The target is TrpR YerC/YecD from Coriobacteriia.

Target sequence: MVAKRAFTKRASDLELQRLYRAFATLDDPAEVKALMDDLCTIREVDEMAQRLDVAFRLDAGESYTAIQEQTGISAATIARVSKCLNYGAQGYRRVIDGEQ

Starting binder sequence: DGPLKKEIVKLLREIVKILEAAKDTGPFKEIKKLHFSVMNVATQMGDKEAAPEYFDYLIDLAETLEGGEYSDDFEGVKRKLLKIVRDLIKVVKS

All structures and binding effects described here were computed, and only experiments could confirm them.

## Mutant 1: D47A

Binder residue D47 sat in a loop, resting against target Y87. With alanine in its place, predicted affinity decreased. A47 only grazed Y87, probably because it was too short. Elsewhere, binder T43 gained a hydrogen bond to target Y64, while binder N40 and E66 lost packing contacts.

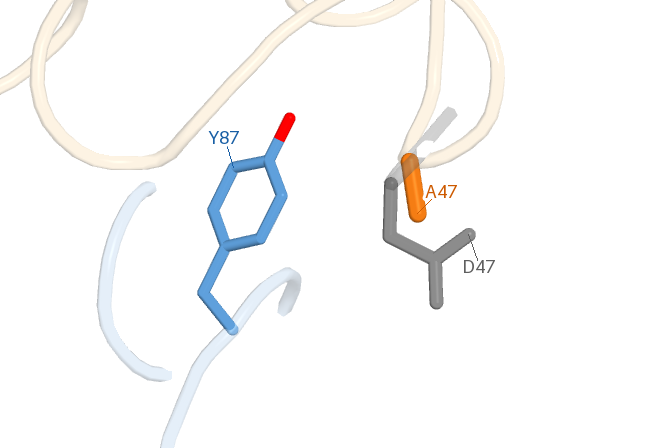
D47A beside target Y87, with the old side chain in gray, the new one in orange and the target residue in blue. These views use one predicted model apiece and draw its polar contacts as dashes; the text follows the consensus of the predictions, so the two can differ.

## Mutant 2: H35Q

In binder helix 2, H35 made glancing contact with target A79. The glutamine mutant scored above the starting design and became the parent, the design on which further swaps were made. Q35 brushed target A75 and A79, and binder E66 stopped packing against A75. These small shifts did not clearly explain the gain.

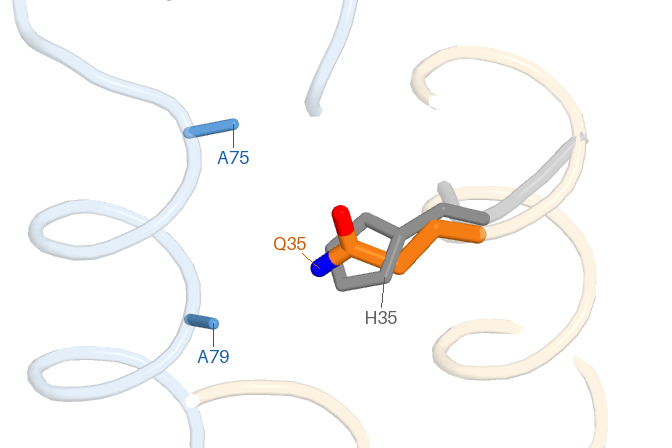
H35Q with target A75 and A79.

## Mutant 3: A42S

A42S added a hydroxyl to a helix 2 side chain that lightly touched target Y87. Predicted binding was far weaker than the parent's. The mutant could not be placed reliably on the target, so its contacts were unknown. Serine's lower preference for helices may have contributed.

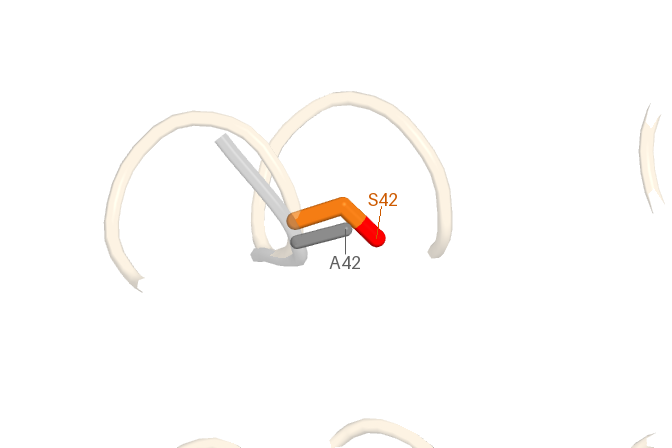
A42S laid onto the parent's pose, with no target residue near enough to draw.

## Mutant 4: M39L

M39, also in binder helix 2, lay against target Y64 and A79. Swapping it for leucine sharply decreased predicted affinity. L39 kept those partners, but packing was lost between binder N40 and target Y64, and between binder E63 and target R80. Branched leucine may have fitted less easily than flexible methionine, disturbing the wider interface.

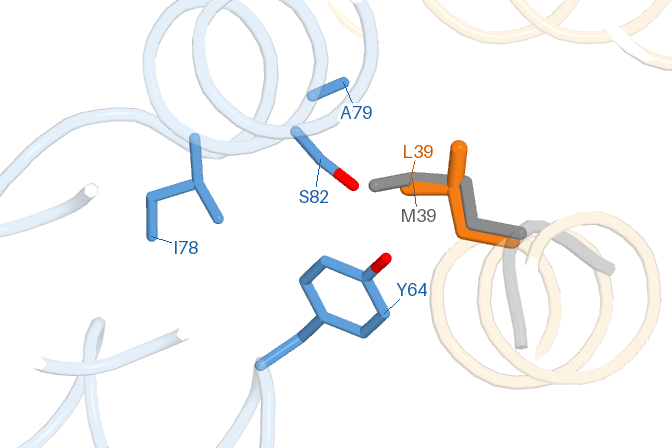
M39L among target Y64, I78, A79 and S82.

## Mutant 5: P52A

P52A removed a proline in binder helix 3 that leaned on target Y87. Predicted affinity increased, and this mutant, H35Q/P52A, became the parent. A52 still met Y87. Binder I59 now reached target K83, while binder E63 lost its packing against target R80 but kept their salt bridge. A small side chain without proline's backbone constraint plausibly let the helix settle better.

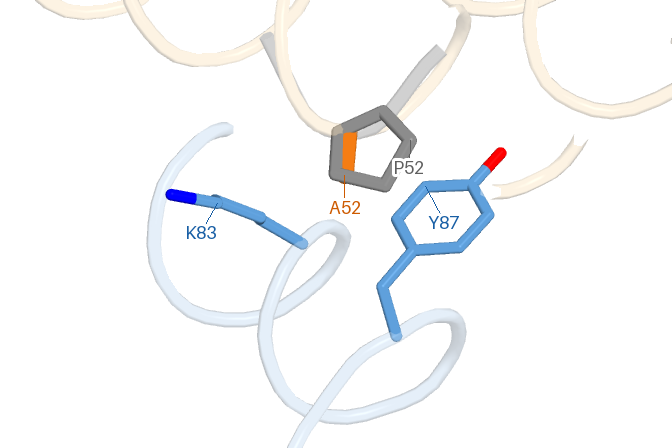
P52A with target K83 and Y87.

## Mutant 6: S37K

S37 in binder helix 2 had no lasting contact with the target. Lysine there left predicted affinity about the same, and the swap was not kept. K37 found no steady partner either, suggesting that the position lay outside the interface. A new hydrogen bond between the backbone of binder A42 and target Y87 brought no evident benefit.

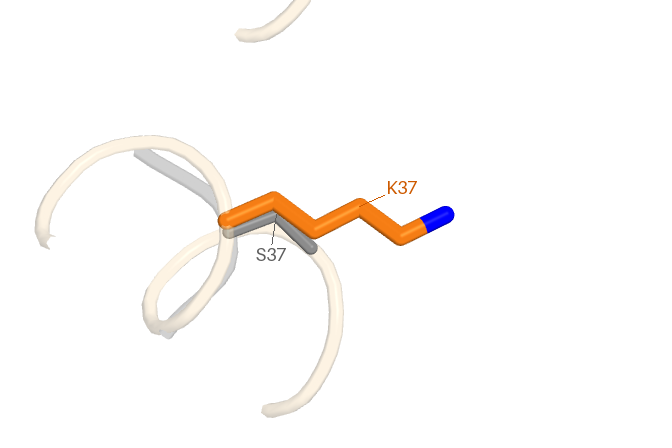
S37K, with no target residue close enough to show.

## Mutant 7: F36L

The ring of F36, in binder helix 2, nestled among target Y64, T65, Q68, A75 and I78. The leucine mutant scored far below the parent. L36 reached only Y64, suggesting that a hydrophobic side chain also needed the breadth of a ring to cover this patch.

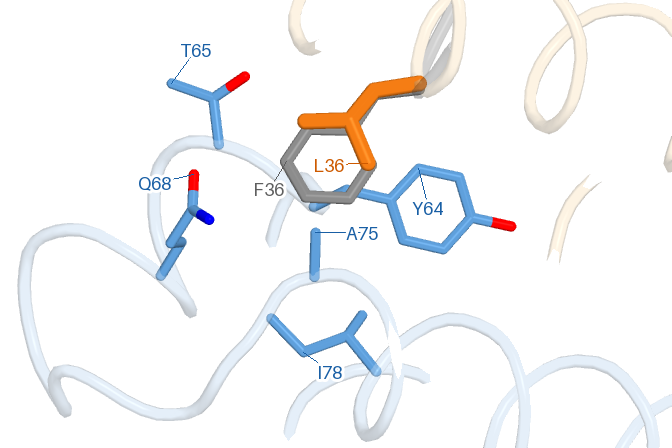
F36L with target Y64, T65, Q68, A75 and I78.

## Mutant 8: E63D

E63D shortened an acidic side chain in binder helix 3 that formed a salt bridge with target R80. Predicted binding was essentially unchanged, and the parent stayed. D63 preserved the bridge, although binder E66 lost its hydrogen bonds to the backbone of target A75 and A76. Either acid apparently served here.

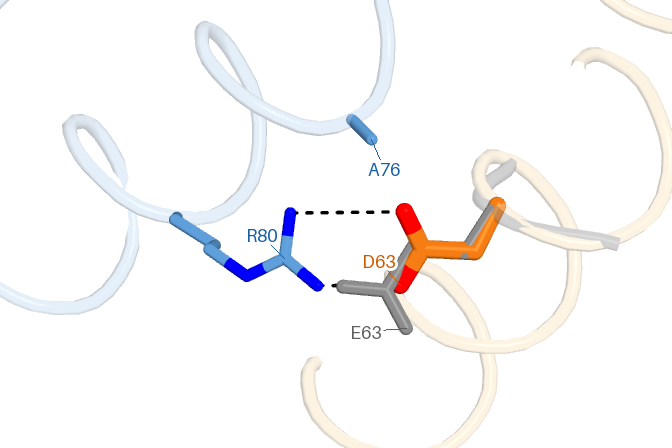
E63D beside target A76 and R80.

## Mutant 9: F55Y

F55 in binder helix 3 pressed against target S82, K83 and Y87. With tyrosine there, predicted affinity was lower. Y55 kept that packing and added hydrogen bonds to target Y64 and S82, while binder F36 lost touch with target T65. The new bonds may not have repaid the cost of stripping water from the hydroxyl and making room for it.

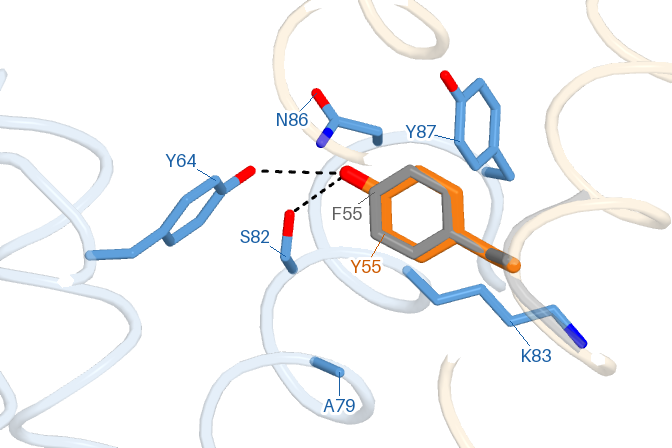
F55Y among target Y64, A79, S82, K83, N86 and Y87.

## Mutant 10: F55R

The same ring, lying on target S82, K83 and Y87, was next swapped for arginine. Predicted affinity decreased greatly, and no dependable bound arrangement emerged. Losing the aromatic surface and placing a positive charge near target K83 were both plausible causes.

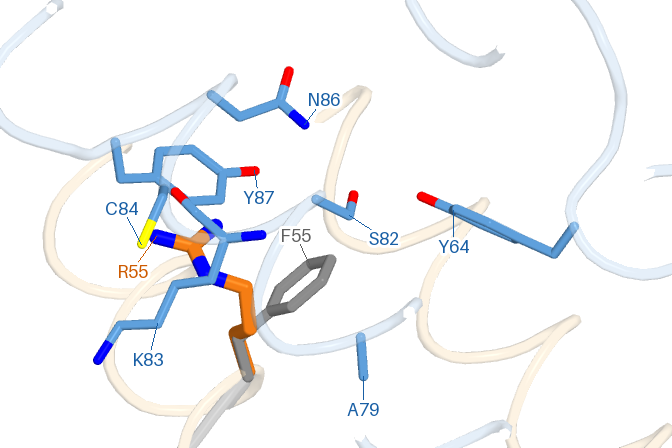
F55R laid onto the parent's pose, with target residues including Y64, S82, K83 and Y87.

## Mutant 11: I59Y

I59, in binder helix 3, was tucked against target A79, R80 and K83. Tyrosine at this position made predicted binding weaker. Y59 touched target A76 and R80, leaving A79 and K83. Binder E63 lost its salt bridge to R80, though binder M39 gained contact with target I78. The ring was probably the wrong shape for the space isoleucine had filled.

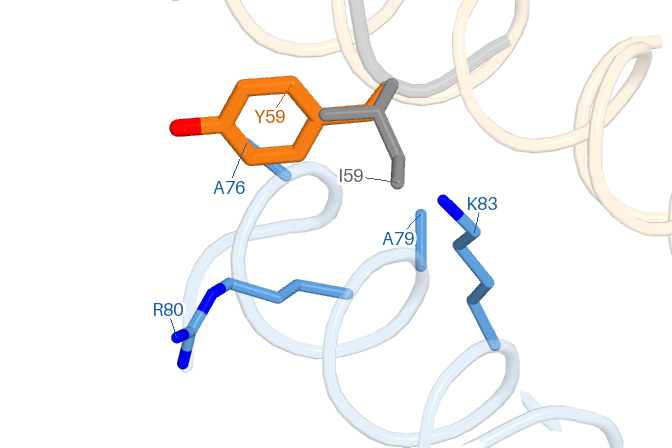
I59Y with target A76, A79, R80 and K83.

## Mutant 12: K80F

The binder's K80, in helix 4, made no sustained contact with the target. Its phenylalanine mutant scored below the parent. F80 did not engage the target steadily either, so the contacts left this result unexplained.

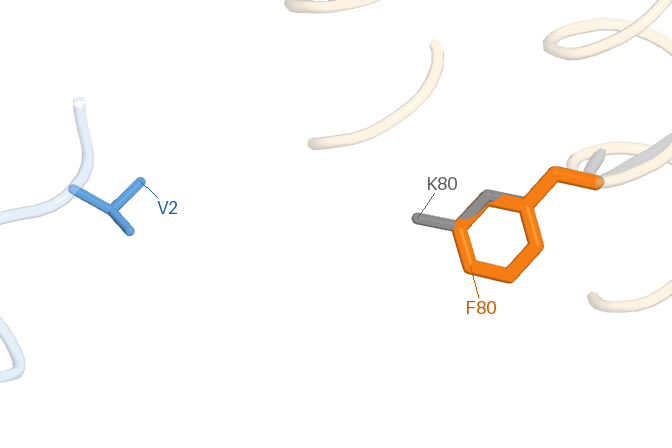
Binder swap K80F with target V2.

## Mutant 13: A52F

A52F put a large ring in place of the helix 3 alanine that touched target Y87. Predicted affinity decreased. F52 contacted target K83 as well as Y87, and binder E63 regained packing against target R80. Despite the added contacts, the ring may have crowded a spot better suited to a small residue.

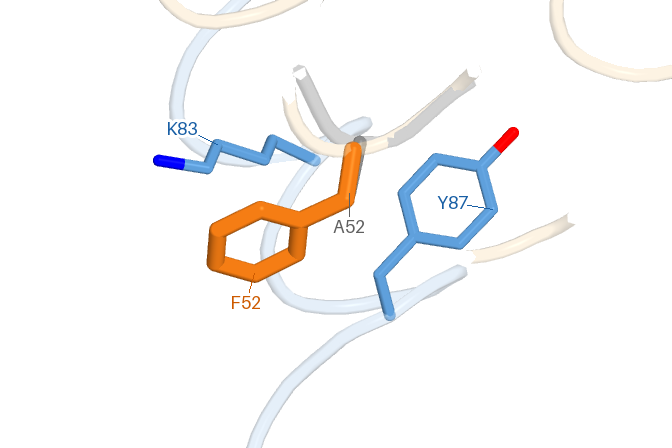
A52F beside target K83 and Y87.

## Mutant 14: F36A

F36A removed the binder ring that covered target Y64, T65, Q68, A75 and I78. Predicted binding was weaker than the parent's. A36 retained only Y64, while binder E63 picked up target A76. Lost coverage was again the likely cause, though side-chain size alone could not explain why leucine had cost more than alanine.

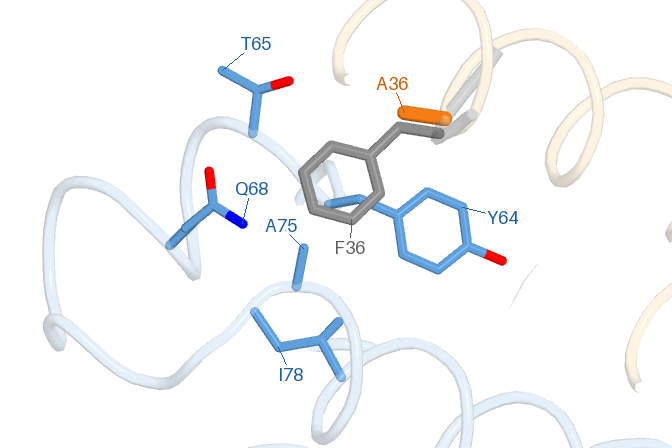
F36A with target Y64, T65, Q68, A75 and I78.

## Mutant 15: I59L

Binder I59, in contact with target A79, R80 and K83, was swapped for its isomer leucine. Predicted affinity was much lower. L59 held A79 and R80 but missed K83. Binder K48 also lost contact with target Y87, and target A75 lost both its packing with binder A62 and its backbone hydrogen bond to binder E66. Moving the side chain's branch point may have shifted how all of helix 3 sat.

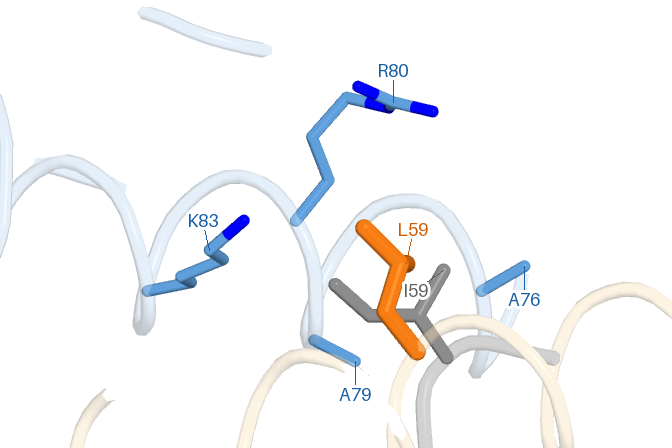
I59L among target A76, A79, R80 and K83.

## Mutant 16: A52S

Serine replaced binder A52, which rested on target Y87. The mutant scored about level with the parent, so alanine stayed. S52 kept the Y87 contact, consistent with small size mattering more here than polarity.

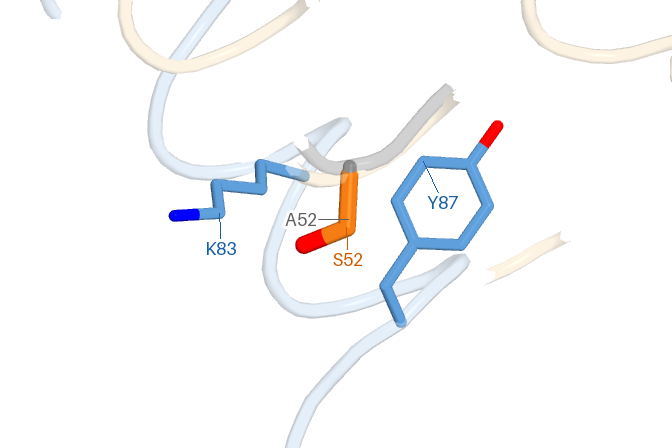
A52S with target K83 and Y87.

## Mutant 17: E63V

E63V took away the binder charge that paired with target R80. Predicted affinity hardly moved, and the parent was retained. V63 only skimmed target A76 and R80. The salt bridge therefore seemed to contribute little overall, as is common when water competes for charged groups.

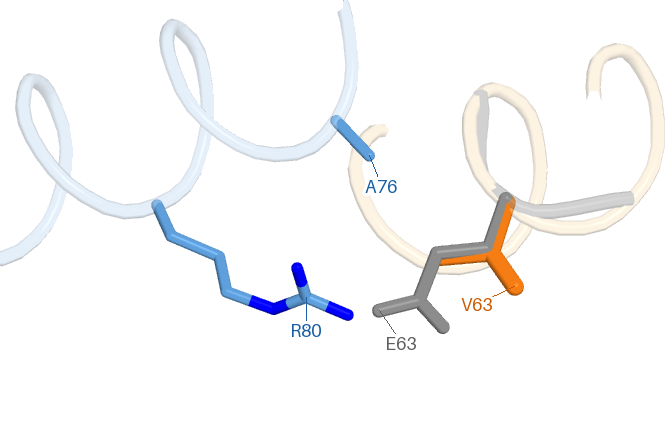
E63V beside target A76 and R80.

## Mutant 18: F36W

F36W enlarged the binder ring that lay on target Y64, T65, Q68, A75 and I78. Predicted affinity was lower than the parent's. W36 kept most of these partners but lost I78. Tryptophan was perhaps too bulky to sit as closely as phenylalanine.

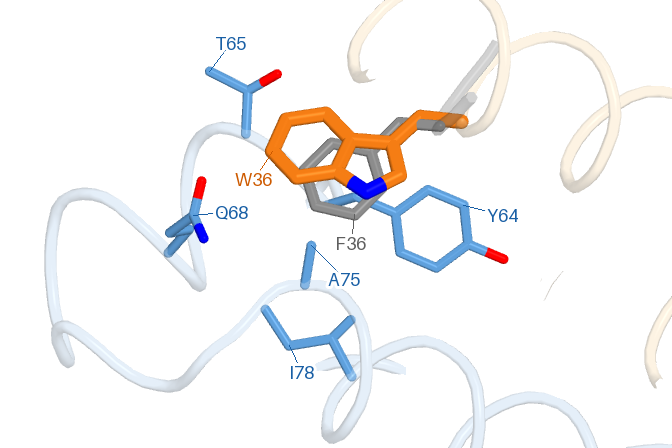
F36W among target Y64, T65, Q68, A75 and I78.

## The final design and the target's preferences

The best design was H35Q/P52A, which scored far above the starting binder and had a confidently predicted interface.

Final binder sequence: DGPLKKEIVKLLREIVKILEAAKDTGPFKEIKKLQFSVMNVATQMGDKEAAAEYFDYLIDLAETLEGGEYSDDFEGVKRKLLKIVRDLIKVVKS

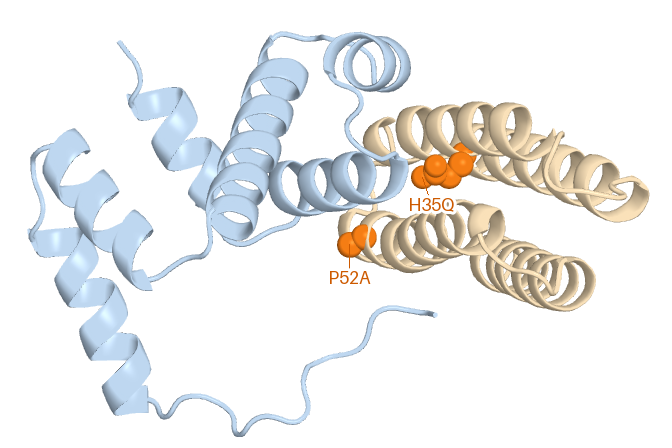
The whole final complex, with the target in pale blue, the binder in pale orange and the side chains changed by H35Q/P52A as orange spheres.

The predictions favored a closely fitted hydrophobic face on binder helices 2 and 3, carried by F36, M39, F55 and I59. Phenylalanine at 36 best covered the target patch around Y64 and I78, and flexible methionine at 39 suited target Y64 and A79. Position 55 preferred a plain aromatic ring against target S82, K83 and Y87, while 59 preferred isoleucine's shape against target A79, R80 and K83.

Around this core, the predictions favored glutamine at binder position 35, alanine at 42, aspartate at 47 and a small residue, alanine or serine, at 52. Binder positions 37 and 63 tolerated the swaps tried. Binder D56 formed a modelled salt bridge with target K83, and binder E66 hydrogen-bonded to the backbone of target A75 and A76, but neither was swapped.

The changes to avoid, by these predictions, were leucine at binder positions 36, 39 or 59, alanine or tryptophan at 36, a hydroxyl or positive charge at 55, serine at 42, and aromatic bulk at 52, 59 or 80. In the core, even conservative swaps weakened predicted binding, so exact shape appeared to matter more than added bulk or extra hydrogen bonds.